# Side-chain swaps in a minibinder against a nucleoside triphosphate pyrophosphatase

The target is the nucleoside triphosphate pyrophosphatase of Rhodomicrobium.

Target sequence: MQSDYPEIILASASPTRAAILASAGLRFHTQPSMVDEAEEHKHFARNIAPPDVALALARLKADNVLEAEPGAIVIGADQVLAVGNEILQKPRSQEEARGQLLKLRGRQHQLHSAAVLLHRGHVAQFVDTATLTMRDFTDDFLDWYMETAGEGVQTSVGAYHIEGLGIHLFSEVKGDYFTILGMPIVPLLEELRRISVLKR

Starting binder: MRRRLTREEIAYYRRLLRSFEEEYDRMTREGREAIRRNGGDPELAREFRRARLQFYALYLSLRRDFRERLAAR

All structures and binding outcomes described here are computed, not measured.

Mutant 1. Y24F/R52I/Q54R alters three polar contacts: binder Y24 hydrogen-bonds to target D63, binder R52 forms a salt bridge with that aspartate, and binder Q54 bonds to the backbone of target H43. Predicted binding is reduced. No reliable pose emerges, but phenylalanine and isoleucine cannot supply the bonds to D63, which may contribute.

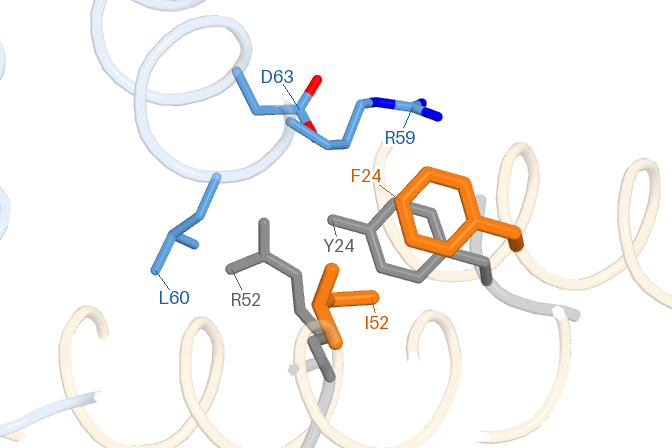
Y24F/R52I beside target R59, L60 and D63, with old side chains gray, new ones orange and target residues blue. Only one of the repeated predictions is pictured each time, with dashes for its possible hydrogen bonds; a bond that most other predictions lack is treated as absent in the text.

Mutant 2. E8A/T28V/R32F, also made on the starting binder, replaces two residues without steady contacts and an arginine paired with target E67. The result is a large predicted gain, and this becomes the working design. Binder F32 lies against E67 and binder V28 grazes target D63, while binder R52 leaves D63 to rest on target L60 and hydrogen-bond to target N64. Better packing may outweigh the lost salt bridges, though no single swap can be credited.

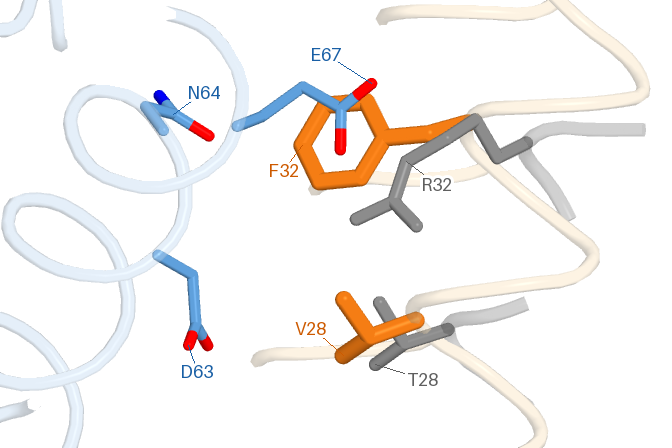
R32F/T28V with target D63, N64 and E67.

Mutant 3. R50Q/L53K/Y56E changes the binder's second helix. Its R50 bonds to target H43, its L53 nestles among target E40, F44, A56, L57 and L60, and its Y56 hydrogen-bonds to target R59 and Q125. The mutant is far inferior by the score. Its placement is uncertain; burying a charge in the leucine's largely nonpolar pocket is a likely cost.

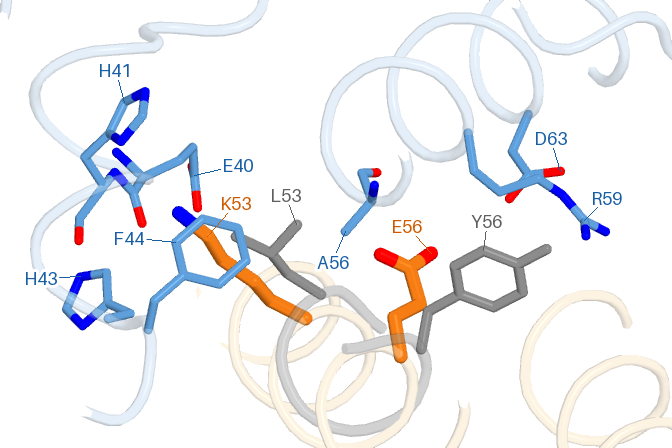
Y56E/L53K overlaid on the working design's pose, near target E40, F44, A56 and R59.

Mutant 4. R52M/Y56D/A57R replaces the arginine bonded to target N64, the tyrosine lying on target A56 and R59, and an alanine against target F44 and I48. A large predicted loss follows, with no dependable pose. Aspartate probably cannot replace the ring's packing, and arginine may crowd the alanine's site.

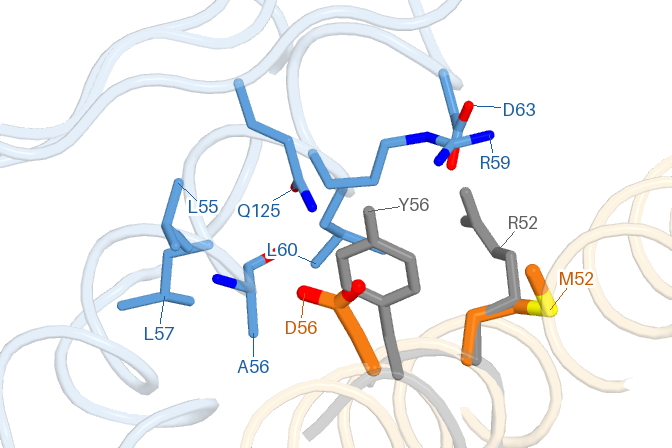
Y56D/R52M overlaid on the working design's pose, near target A56, R59, L60 and Q125.

Mutant 5. L53F/Y56H/R64L alters the pocket leucine, the same tyrosine and an arginine paired with target D52. These swaps are expected to reduce affinity sharply. The complex cannot be modelled confidently, but a poor pocket fit and the loss of the charge pair are plausible causes.

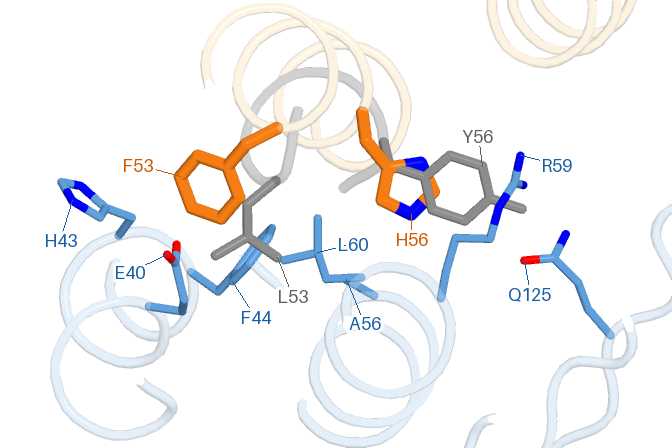
L53F/Y56H among target F44, A56, R59 and L60.

Mutant 6. In R36N/R52I/L60N, the outgoing arginines bond to target E67 and N64 respectively, and the leucine touches target D52, L55 and A56. Predicted binding is greatly reduced. Although no clear pose is found, the swaps presumably sacrifice both bonds and put a polar amide where a hydrocarbon fits.

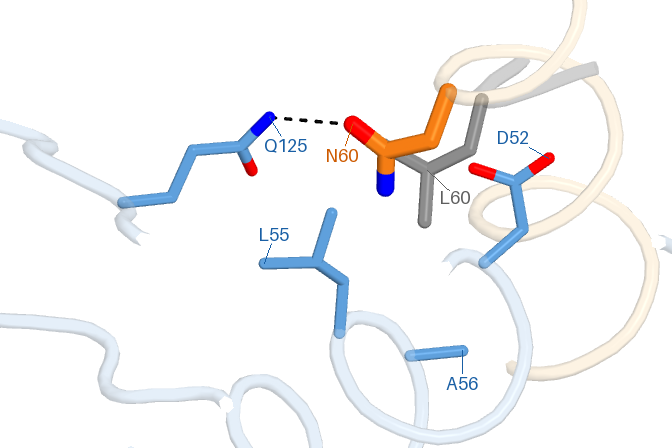
Binder swap L60N with target D52, L55, A56 and Q125.

Mutant 7. F32N/S61M/R64K replaces the ring on target E67, a serine grazing target I48 and D52, and the arginine that meets target A49 and D52. The predicted loss is large. The geometry is unresolved; lysine preserves the charge, so lost ring packing, altered reach or methionine's bulk may be responsible.

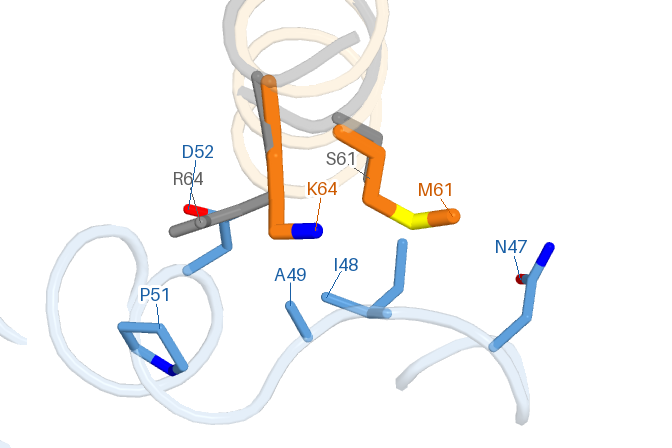
R64K/S61M overlaid on the working design's pose, near target I48, A49 and D52.

Mutant 8. Y24D/Q54L/S61F changes the tyrosine bonded to target D63, the glutamine bonded to target H43 and the serine near target I48. By the score, it is far inferior. Binder D24 now pairs with target R59, the leucine only brushes H43, and the phenylalanine rests on I48. Salt bridges from binder D25 to target R59 and binder R49 to target E40 disappear as others form, suggesting that the new contacts do not repay those displaced.

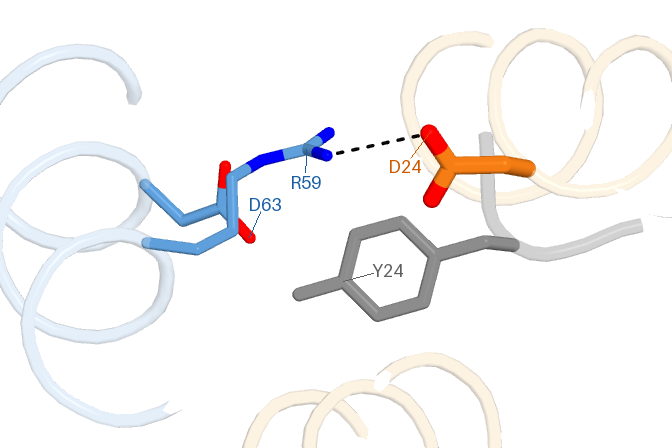
Y24D with target R59 and D63.

Mutant 9. R36K/R52D/L53A exchanges the arginines that engage target E67 and N64 and shortens the pocket leucine. Predicted binding falls steeply. No trustworthy pose results, but alanine would leave the pocket underfilled, and aspartate may be repelled by target D63.

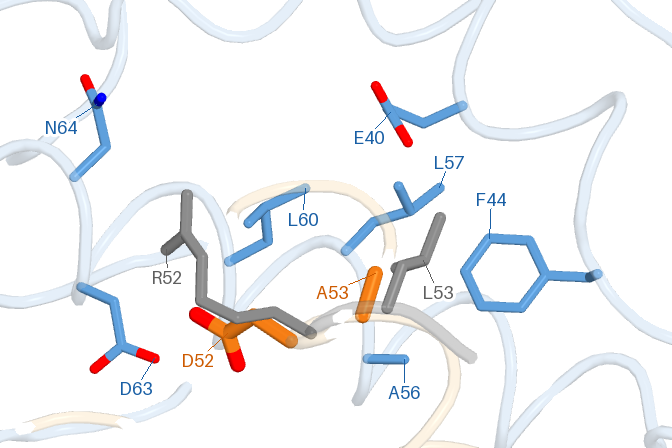
L53A/R52D with target F44, L57, L60, D63 and N64.

Mutant 10. M27L/I35V/L62I makes conservative swaps at three binder positions with no steady target contact. Predicted binding is improved, and all three enter the working design. The new residues likewise make no lasting contact, although binder F32 now also touches target D63. A subtle adjustment of the helices is possible, but the contacts do not clearly explain the gain.

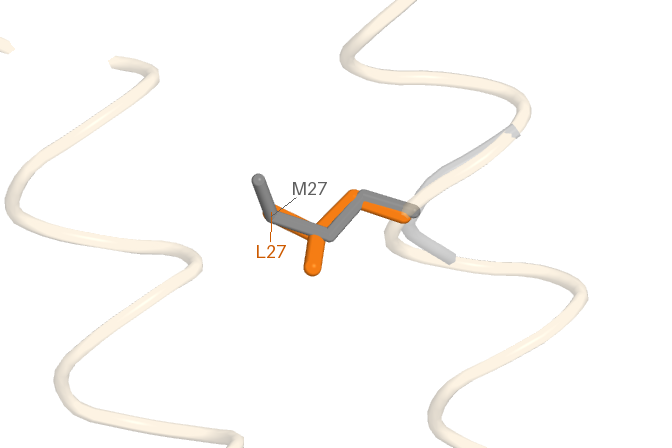
M27L, with no target residue near enough to draw.

Mutant 11. R3K/A34N/A57G changes two binder residues that lack steady contacts and the alanine resting on target F44. The mutant is superior by the score and becomes the working design. Of the new residues, only glycine meets the target, lightly touching its F44 and I48. Binder L53 and Q54 gain packing against target H43, while binder R50 loses its bonds to target E39 and H43. Removing the methyl group may let the helix settle closer, though that swap is not tested alone.

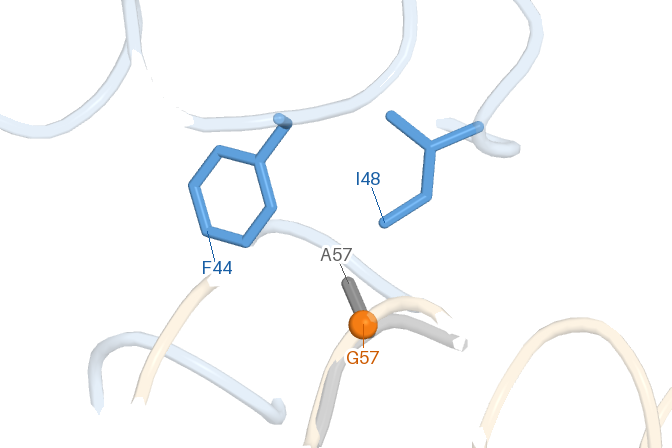
A57G with target F44 and I48.

Mutant 12. V28F/R49Y/R50P replaces the valine on target D63, the arginine paired with target E40 and the arginine against target H43. A large loss is predicted. The phenylalanine finds no steady partner, the tyrosine trades the salt bridge for a hydrogen bond to target N64, and the proline still touches H43. The missing charge pair and proline's strain on the helix may both matter.

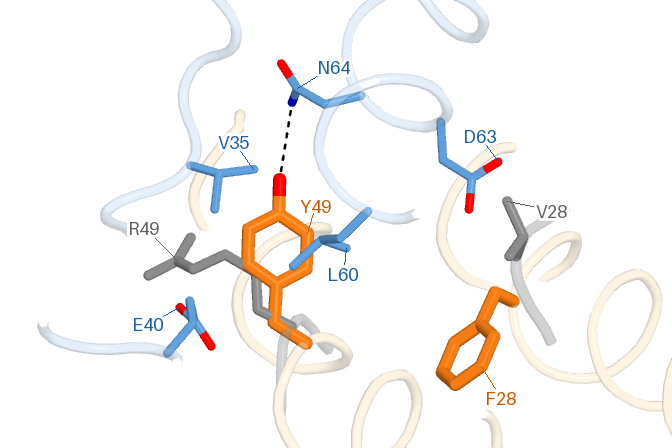
R49Y/V28F with target V35, E40, L60, D63 and N64.

Mutant 13. D25G/R36L/R50K alters the salt-bridge partners of target R59 and E67, along with the arginine on target H43. It is expected to reduce affinity. Lysine keeps the H43 contact, but glycine and leucine do not engage the target, so the two lost bridges are the likeliest explanation.

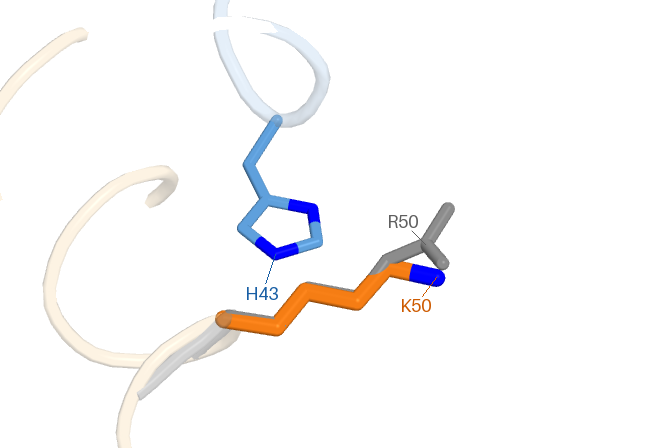
R50K with target H43.

Mutant 14. R50T/L53V/G57Y changes the arginine on target H43, the pocket leucine and the glycine beside target F44 and I48. Predicted binding is much reduced. Threonine loses H43 and valine merely grazes target L60, while tyrosine lies against target I48, V53 and A56. The ring's added contacts apparently cannot compensate for a vacated pocket.

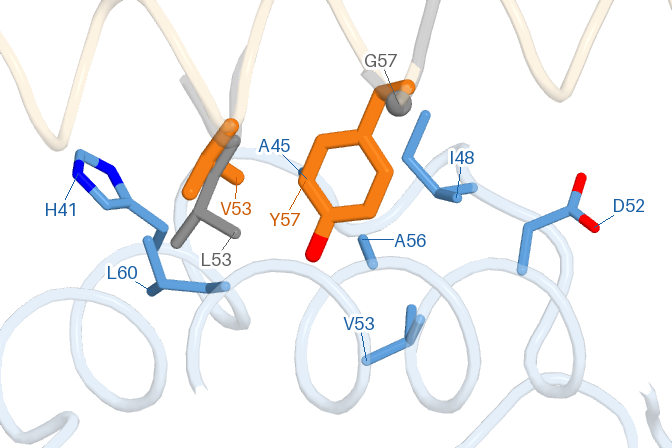
L53V/G57Y with target I48, V53, A56 and L60.

Mutant 15. R49A/R52Y/R64H replaces the arginines bonded to target E40, N64 and D52, respectively. The outcome is a large predicted loss. The binder shifts, its new tyrosine bonding to the backbone of target A56, and both salt bridges and the packing on target H43 vanish. Together, these arginines probably help hold the helix in register.

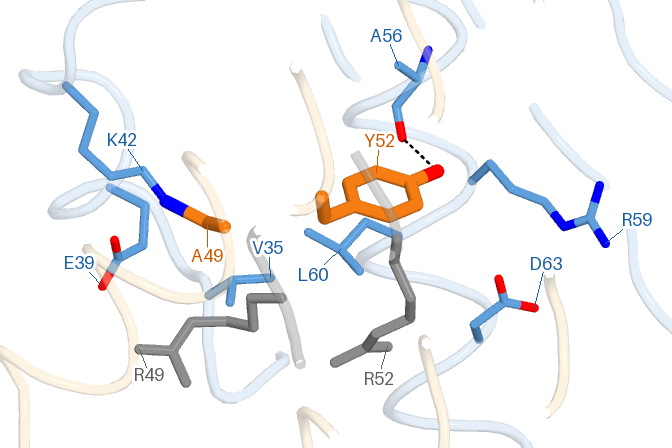
R52Y/R49A with target V35, A56, R59 and L60.

The best design overall is mutant 11, which carries E8A/T28V/R32F, M27L/I35V/L62I and R3K/A34N/A57G. Its predicted binding is greatly improved over the start, and its interface is modelled with confidence.

Final binder: MRKRLTRAEIAYYRRLLRSFEEEYDRLVREGFENVRRNGGDPELAREFRRARLQFYGLYLSIRRDFRERLAAR

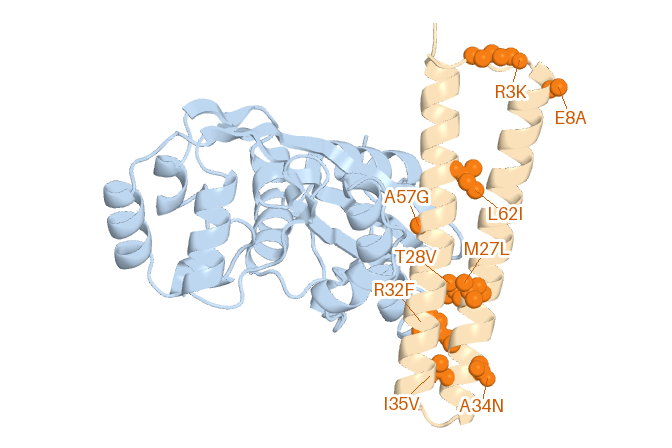
The final complex, with the target pale blue, the binder pale orange and side chains that differ from the start as orange spheres.

The predictions favor a nonpolar core on the binder's second helix: leucine at 53 in the pocket lined by target F44, A56, L57 and L60, tyrosine at 56 bonded to target R59 and Q125, and leucine at 60 against target L55 and A56. Glycine suits binder position 57, with binder R50 and Q54 resting on target H43. On the first helix, valine at 28 and phenylalanine at 32 cover target D63 and E67.

Around this core, the predictions favor complementary polar groups: binder Y24, D25, R36, R49, R52 and R64 meet target D63, R59, E67, E40, N64 and D52, respectively. They disfavor charging or resizing binder L53, replacing binder Y56, adding bulk at 57 and stripping away several salt bridges at once. Because every mutant combines swaps, each preference for a single position remains an inference.